# Mutations at the interface between a minibinder and glycine cleavage protein H

The target was glycine cleavage system protein H from Bacteroidota, or possibly one domain of it. The site comprised a short helix and the loop after it, neighbouring strands, and a loop at the C-terminal end.

Target sequence: MKNKESGAKDLYYTKDHEWIDFQGSVAYVGISHFKLTGFKEIQQVIFNDLTGFKQKGESIAAIKYNDYQVEVTMPVDGKMVKVNTDLLYGNQNLLLNHAETIGWVALIAPSQPFERNDLLLPKQYQMNGKSKYAK

Starting minibinder, 79 residues: MSLSKEELEELGEELEDFQSANPIGRKLVKEYKEAVKRGDEKKIEDILVDEILPVFKEAKFDNEDILDILEEVEKERNQ

Predicted starting complex, target first:
């Protein structure tokens, strides 16, 4: 597993299966493997905007397979800095096996780069479905 | 199958929480729930082993309750 920034991971998740890795004033954003359950290939990734401000929960990309699509949403308020061009130019299938490593979706500049409100630590994310059993 | 209908129903609710943002996953969970309702053990096992388990293994999911259940179903299908 390559860490593209050479820095220690500062990794969080959303309940919608995005991950965010904070690297100072910027952060990498991607998706977990659960977001693509049942996808056998990825035919296209479409980005709504390559730069500019997005609110938490706004769609930043759509991932398409046959009649299905899933939307990648912005995990925190912030500015889109750039997108992963591997997803634009025929390498999008790397998302099927590498979504949590080299398959990042976007680099963003969070509006509040030190806040972690509503984000889940990896252990908290992994326990997301277990909360029903724990009652 | 060693799981009771009640256990299979509880598993279905857990799986729904993990698959809520994925339309294919929602379809699979719906098919799973219908198979549990009609007692179709082969369909239940095929969905759990062929569609659900690989995702949990690939994510290296540390929720041992769900992963243990799925691996037990795989082991029983292979017998």
């Amino acid at each position: 597993m390559k860490n593209k920034e050479s820095g220690a991971k500062d990794l969080y998740y959303t309940k919608d299966h995005e991950w965010i890795d904070f690297q100072g004033s910027v952060a990498y954003v991607g998706i977990s493997h659960f977001k693509l359950t049942g996808f056998k290939e990825i035919q296209q990734v479409i980005f709504n905007d390559l730069t500019g401000f997005k609110q938490k929960g706004e769609s930043i990309a759509a991932i398409k397979y046959n009649d299905y699509q899933v939307e990648v949403t912005m995990p925190v308020d912030g500015k889109m800095v750039k997108v992963n061009t591997d997803l634009l130019y025929g390498n999008q299938n790397l998302l099927l096996n590498h979504a949590e490593t080299i398959g990042w979706v976007a680099l963003i500049a969070p509006s509040q780069p030190f806040e972690r409100n509503d984000l889940l630590l990896p252990k908290q994310y992994q326990m997301n479905g277990k909360s029903k059993y724990a009652k | 199958m060693s799981l009771s209908k009640e256990e299979l129903e509880e598993l279905g609710e857990e799986l729904e929480d993990f698959q809520s943002a994925n339309p294919i996953g929602r379809k699979l969970v719906k098919e799973y729930k219908e198979a549990v309702k009609r007692g179709d053990e082969k369909k239940i096992e095929d969905i759990l082993v062929d569609e659900i388990l690989p995702v949990f293994k690939e994510a290296k999911f540390d929720n041992e309750d769900i992963l243990d259940i799925l691996e037990e179903v795989e082991k029983e299908r292979n017998q």

Every structure and every effect on binding described here was computed, and none was measured.

In the starting model, binder Ile24 lay against target Gly38, Phe39, Tyr65 and Tyr68. Binder Val55, Phe56, Ala59 and Phe61 gathered around target Phe34, while the binder's first helix reached target Gly129 and Tyr133. Each mutant was made from the best design so far and compared with it.

## The first helix and the loop after the third helix

L11V shortened binder Leu11, a first-helix residue that only grazed target Tyr133. The mutation was predicted to be harmless but brought no gain, and it was not kept. Val11 had no consistent partner, and the binder lost the contact of Glu14 with target Gly129 and the backbone hydrogen bond from Phe18 to target His17. These interactions apparently contributed little.

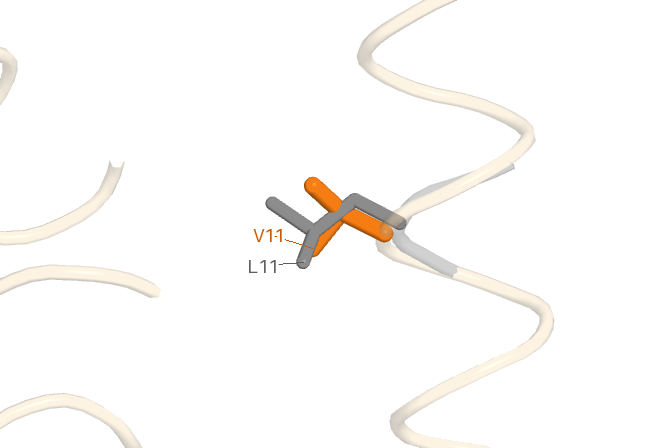
L11V, with the old binder overlaid on the new pose, the old side chain in gray and the new one in orange; target residues, blue in other close-ups, are too distant to appear. Dashes in these pictures mark polar contacts in a single prediction; the text follows the consensus of the predictions, so the two can differ.

E10D+F18L+K27A altered binder Phe18, which rested on target Gly129 and made a backbone hydrogen bond to target His17, along with Glu10 and Lys27, which brushed target Tyr133 and Tyr68, respectively. The predicted effect was negative, and the mutant was dropped. It could not be placed reliably on the target. Loss of the aromatic ring was one possible cause, although the mutations were not separated.

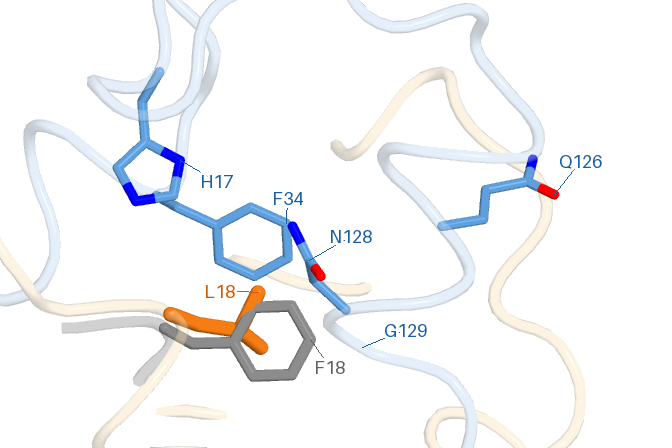
F18L beside target His17, Phe34, Gln126, Asn128 and Gly129.

K60G removed the side chain of binder Lys60, which sat in the loop after the third helix and made marginal contact with target Gln126. This was predicted to improve binding greatly, and the mutant became the best design so far. Gly60 merely skimmed target Lys130, but the binder repositioned. Its Glu10 met target Lys132, its Asp17 replaced Phe18 in hydrogen bonding to target His17, and its Phe18 replaced Gln19 against target Thr37. Glycine permits backbone angles that other residues disfavor, so the loop may have allowed a better overall fit.

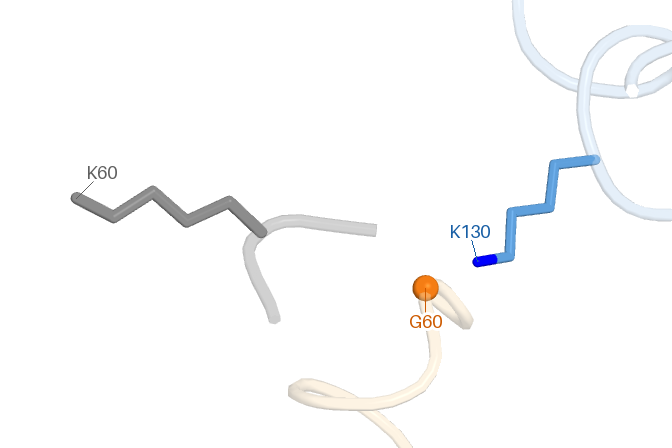
K60G near target Lys130, with the old binder overlaid on the new pose.

## Around target Thr37 and Gly38

In E14Q+K27A+V55L, all the replaced binder residues had touched the target: Glu14 at Gly129 and Tyr133, Lys27 of the second helix at Tyr68, and Val55 of the third helix at Gly38. The combination was predicted to be very harmful and was discarded. In a shifted pose, Gln14 had no stable contact, Ala27 hardly reached target Tyr68, and Leu55 lay on target Thr37. The binder's recently gained Glu10 and Asp17 contacts also disappeared. New contacts with target Tyr133, Ala134 and Lys135 apparently did not offset these losses.

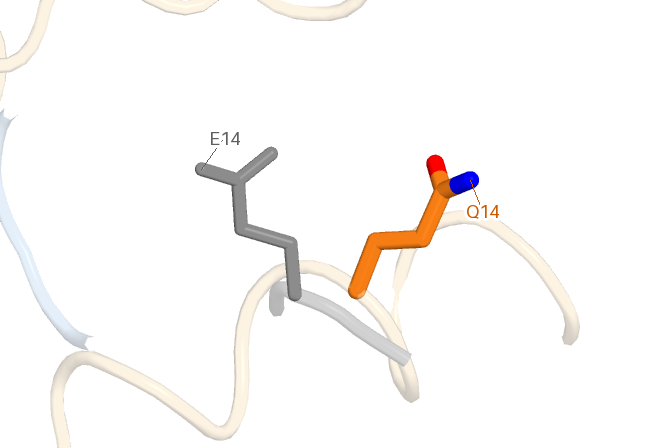
E14Q, with the old binder overlaid on the new pose and no target residue near enough to draw.

Q19F+N22S+V55L changed binder Gln19, a first-helix residue by then without a regular partner; Asn22, a loop residue hydrogen bonded to the backbone of target Phe34, Lys35 and Thr37; and Val55, which lay on target Gly38. The predicted effect was positive, and all three mutations were carried forward. The pose moved, with Phe19, Ser22 and Leu55 all against target Thr37 and Ser22 bonded to its backbone. Binder Glu10 gained a salt bridge to target Lys132, and binder Ala59 a backbone hydrogen bond to target His33. The larger nonpolar side chains may have helped enclose the threonine while the small serine fitted beside it.

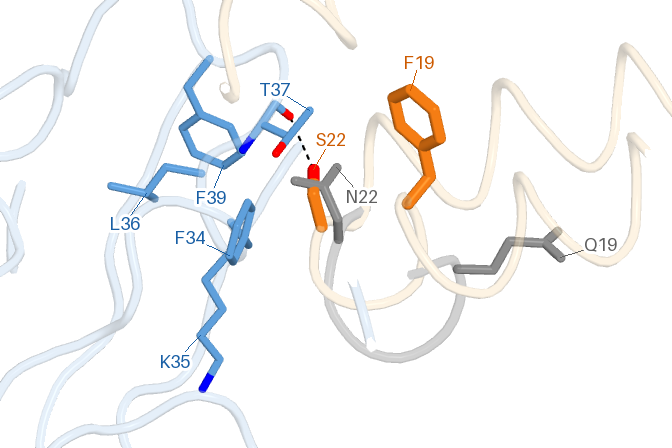
N22S and Q19F with target Phe34, Lys35, Leu36, Thr37 and Phe39.

E14L+L55V+D62K replaced binder Glu14, then against target Lys132, Leu55, against target Thr37 and Gly38, and Asp62, a loop residue with no lasting contact. It was predicted to impair binding and was not retained. The binder shifted, putting Leu14 on target Gly129 and Tyr133 and Val55 on target Phe34, while Lys62 remained free. Loss of the binder's Glu10 salt bridge and Ala59 hydrogen bond may have contributed.

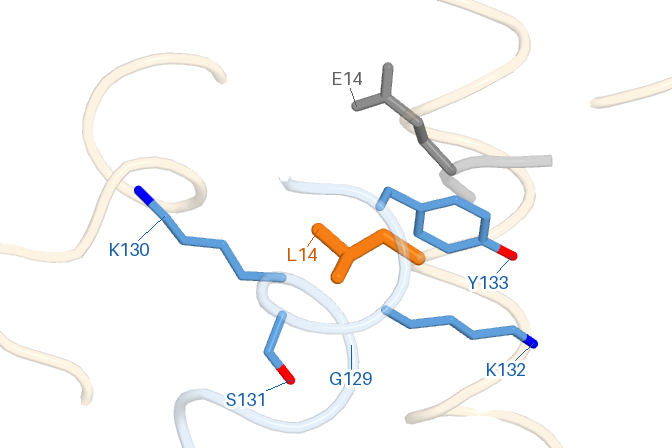
E14L alongside the target loop from Gly129 to Tyr133.

F18N+A21N+I24L involved binder Phe18, on target Asn128 and Gly129; Ala21, a loop residue on target His17 and Phe34; and Ile24, a second-helix residue among target Gly38, Phe39, Tyr65 and Tyr68. The predicted effect was strongly negative, so the mutant was set aside. No dependable pose emerged. Placing polar amides where nonpolar groups had packed, or altering the branching at position 24, could each have spoiled the fit.

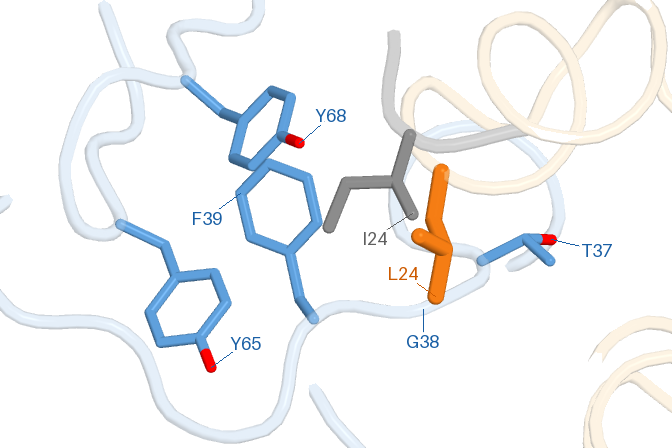
I24L, with the mutant overlaid on the earlier pose, near target Thr37, Gly38, Phe39, Tyr65 and Tyr68.

## The periphery and the target's C-terminal loop

D62N removed the charge of binder Asp62, which had no regular partner on the target. Predicted binding was essentially unchanged, and the best design so far stood. Asn62 was equally unengaged, suggesting that this charge mattered little.

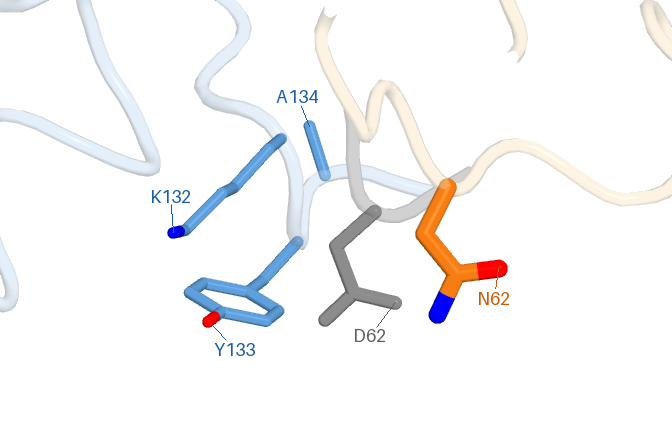
D62N with target Lys132, Tyr133 and Ala134.

I44V trimmed binder Ile44, a third-helix residue that did not engage the target. The predicted effect was neutral, and the mutation was not adopted. Val44 also stayed out of the interface, which probably explained the tolerance, although binder Glu14 picked up a contact with target Tyr133.

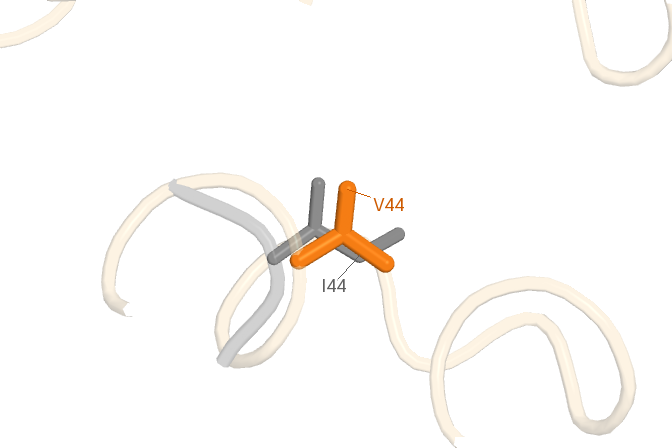
I44V, with no target residue close enough to show.

E10L+D17E+K27R changed binder Glu10, salt-bridged to target Lys132, Asp17, just touching target Asn128, and Lys27, resting on target Tyr68. The set was predicted to be neither helpful nor harmful and was not kept. Glu17 took over the salt bridge, Leu10 lay on target Tyr133, and Arg27 hydrogen bonded to target Tyr68. The acid's role seemed to have moved along the helix with no net gain.

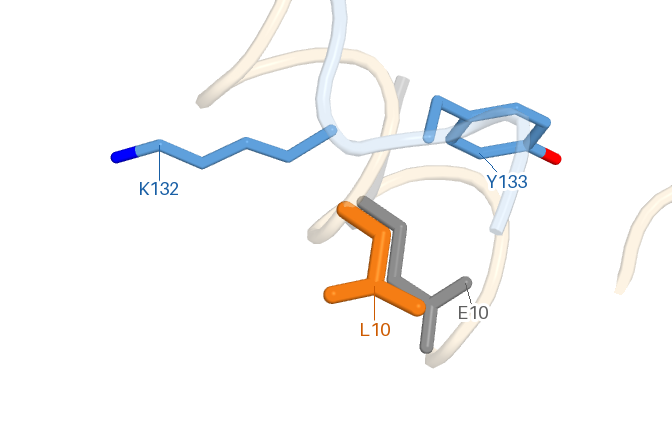
E10L next to target Lys132 and Tyr133.

E16Q+F56W+D62N affected binder Glu16 in the first helix, Phe56 in the third and Asp62 in the following loop, none of which then held a persistent target contact. Together the mutations were predicted to be helpful, giving a new best design so far. Of the new residues, only Asn62 touched the target, at Asn128. Elsewhere, binder Glu14 and Ile69 gained contact with target Tyr133, and binder Phe18 with target Met127. Because D62N alone had been neutral, the benefit presumably required at least one of the other mutations, perhaps through an indirect adjustment of the helices.

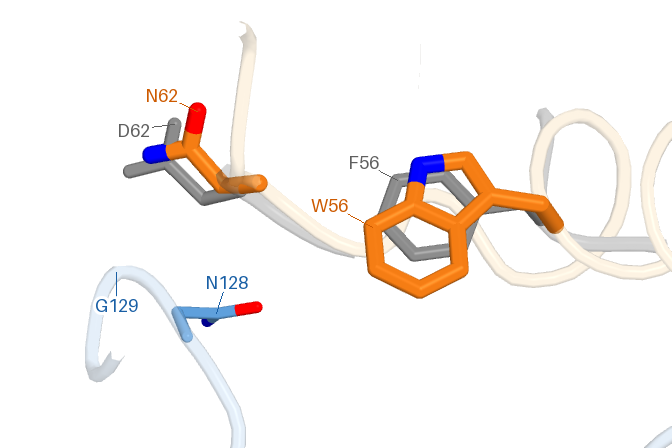
D62N and F56W with target Asn128 and Gly129.

## The target's short helix and the surfaces flanking it

S22N restored asparagine in place of binder Ser22, which lay against target Thr37 and hydrogen bonded to its backbone. The reversion was predicted to impair binding, so serine stayed. Asn22 bonded to the backbone of both target Phe34 and Thr37, but the binder moved, separating its Phe18 from target Met127 and its Ile69 from target Tyr133, and breaking its Ala59 bond to target His33. This single mutation isolated a preference for serine, probably because the longer side chain gained local bonds at the expense of the wider fit.

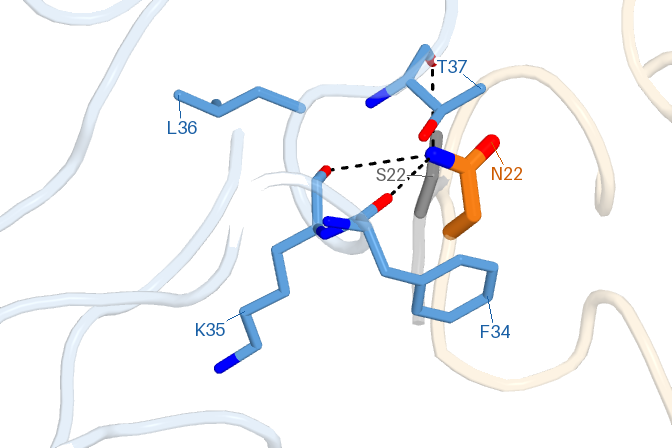
S22N beside target Phe34, Lys35, Leu36 and Thr37.

E14L+S22N+I24F replaced binder Glu14 on target Tyr133, Ser22 on target Thr37, and Ile24 in the target's aromatic patch of Phe39, Tyr65 and Tyr68. A large negative effect was predicted, and the mutant was rejected. Its position on the target was uncertain, leaving no contacts to interpret. S22N had been unfavorable alone, and the bulky phenylalanine may have added to the cost.

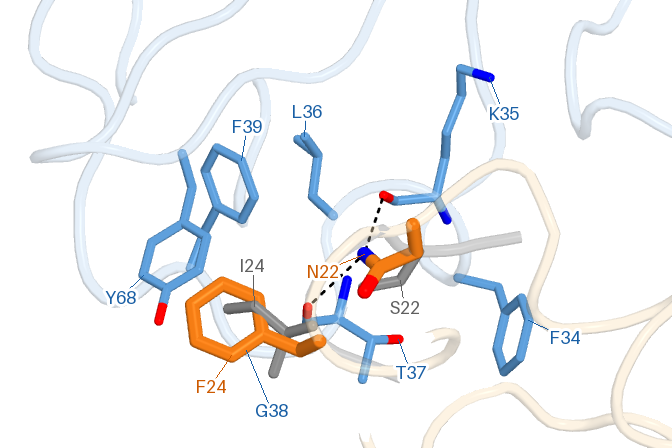
I24F and S22N with target Phe34 through Phe39 and Tyr68.

D17V+K27Y+L55H altered binder Asp17, in faint contact with target Met127, Lys27, on target Tyr68, and Leu55, on target Gly38. This mutant was predicted to be harmful and went no further. In a changed pose, Val17 and His55 made backbone hydrogen bonds to target His17 and His33, respectively, but Tyr27 lost hold of target Tyr68 and binder Phe18 left target Met127. Those losses may have outweighed the new bonds.

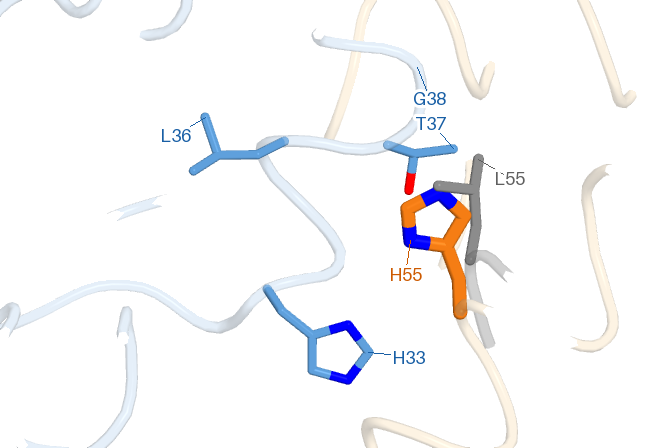
L55H near target His33, Leu36, Thr37 and Gly38, with the old binder overlaid on the new pose.

E7D+I24F+A59G changed binder Glu7, a first-helix residue that grazed target Tyr133, Ile24 in the aromatic patch, and Ala59 of the third helix, which touched target Phe34 and bonded to target His33. It was predicted to impair binding severely and was dropped. Phe24 kept target Gly38 and Tyr68 but lost target Phe39 and Tyr65. Gly59 kept the backbone bond but lost target Phe34, and Asp7 had no partner. Poorer packing on the target's aromatic rings was a likely cause, and glycine may also have weakened the helix.

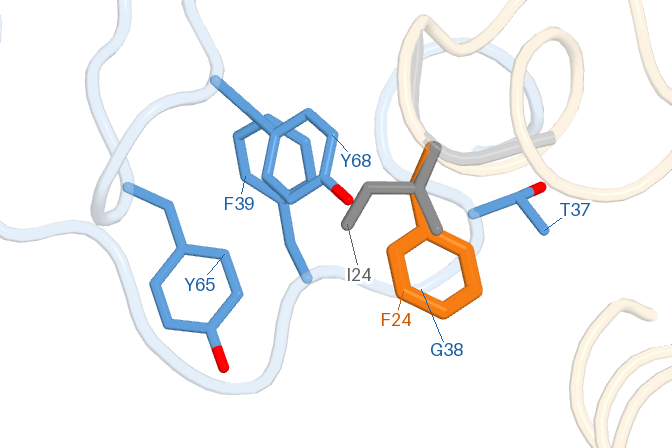
I24F among target Thr37, Gly38, Phe39, Tyr65 and Tyr68.

A59H enlarged binder Ala59, with its contact to target Phe34 and backbone bond to target His33. The predicted effect was negative, and alanine was retained. His59 lost both interactions, instead touching target Thr37 and bonding to the backbone of target Gly38, while binder Phe18 left target Met127. The ring was probably too large for the space the methyl group had occupied.

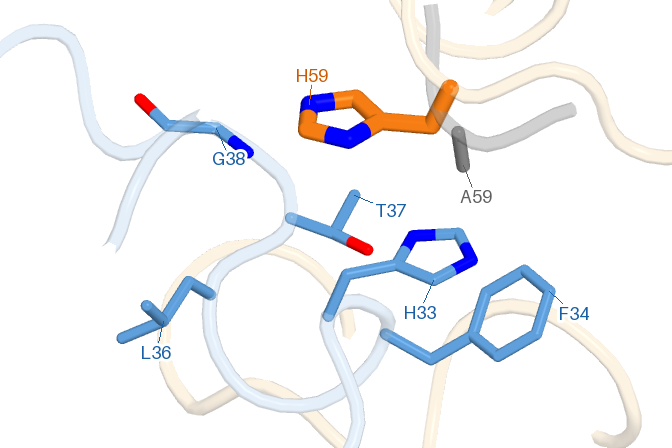
A59H with target His33, Phe34, Leu36, Thr37 and Gly38.

E14T+F18Y+I66V replaced binder Glu14 on target Tyr133, Phe18 on target Met127, and Ile66, a fourth-helix residue that brushed target Ser131. No appreciable change in binding was predicted, and the mutations were not carried forward. Thr14 hydrogen bonded to target Ser131, both Thr14 and Val66 lay on target Tyr133, and Tyr18 stayed on target Met127. The replacements appeared to preserve the packing along this loop.

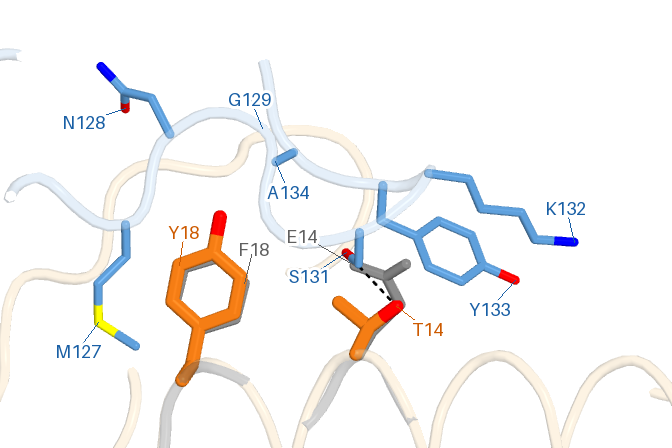
E14T and F18Y beside the target's C-terminal loop, including Met127, Ser131 and Tyr133.

## The interface as a whole

The best design overall carried E16Q+Q19F+N22S+V55L+F56W+K60G+D62N. It was predicted to bind far better than the starting design, and its interface was modelled with confidence.

Final sequence: MSLSKEELEELGEELQDFFSASPIGRKLVKEYKEAVKRGDEKKIEDILVDEILPLWKEAGFNNEDILDILEEVEKERNQ

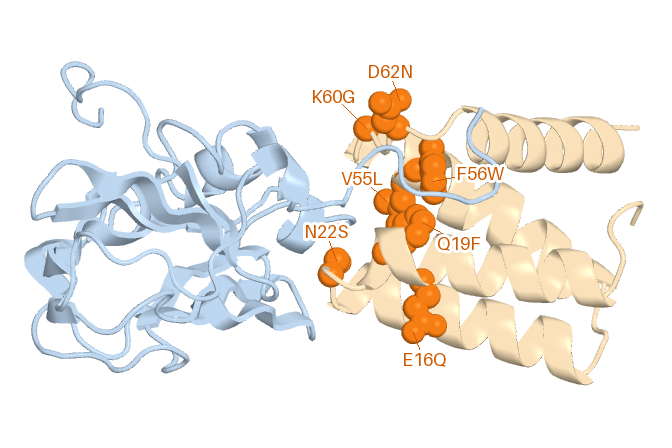
The final complex, with the target in pale blue, the binder in pale orange and side chains that differ from the start as orange spheres.

The predictions favored a binder fitted closely around the target segment from His33 to Phe39. Single mutations gave the clearest preferences: glycine over lysine at binder position 60, serine over asparagine at 22 beside target Thr37, and alanine over histidine at 59 beside target Phe34.

Combined mutations suggested, less firmly, that the binder needed isoleucine at 24 for the target's aromatic patch, a small residue at 21, an aromatic ring at 18, nonpolar side chains at 19 and 55 near target Thr37 and Gly38, and lysine or arginine at 27 against target Tyr68. Binder Gln16, Trp56 and Asn62 were favored as a group, while positions 10, 14 and 17 accepted some replacements that maintained contact with the target's C-terminal loop.

The predictions argued against enlarging binder residues 22 and 59. Every mutant that replaced Ile24 or removed the ring at 18 also fared worse, though always alongside other mutations. An added hydrogen bond was not in itself a predicted gain, particularly when it displaced the binder from its other contacts.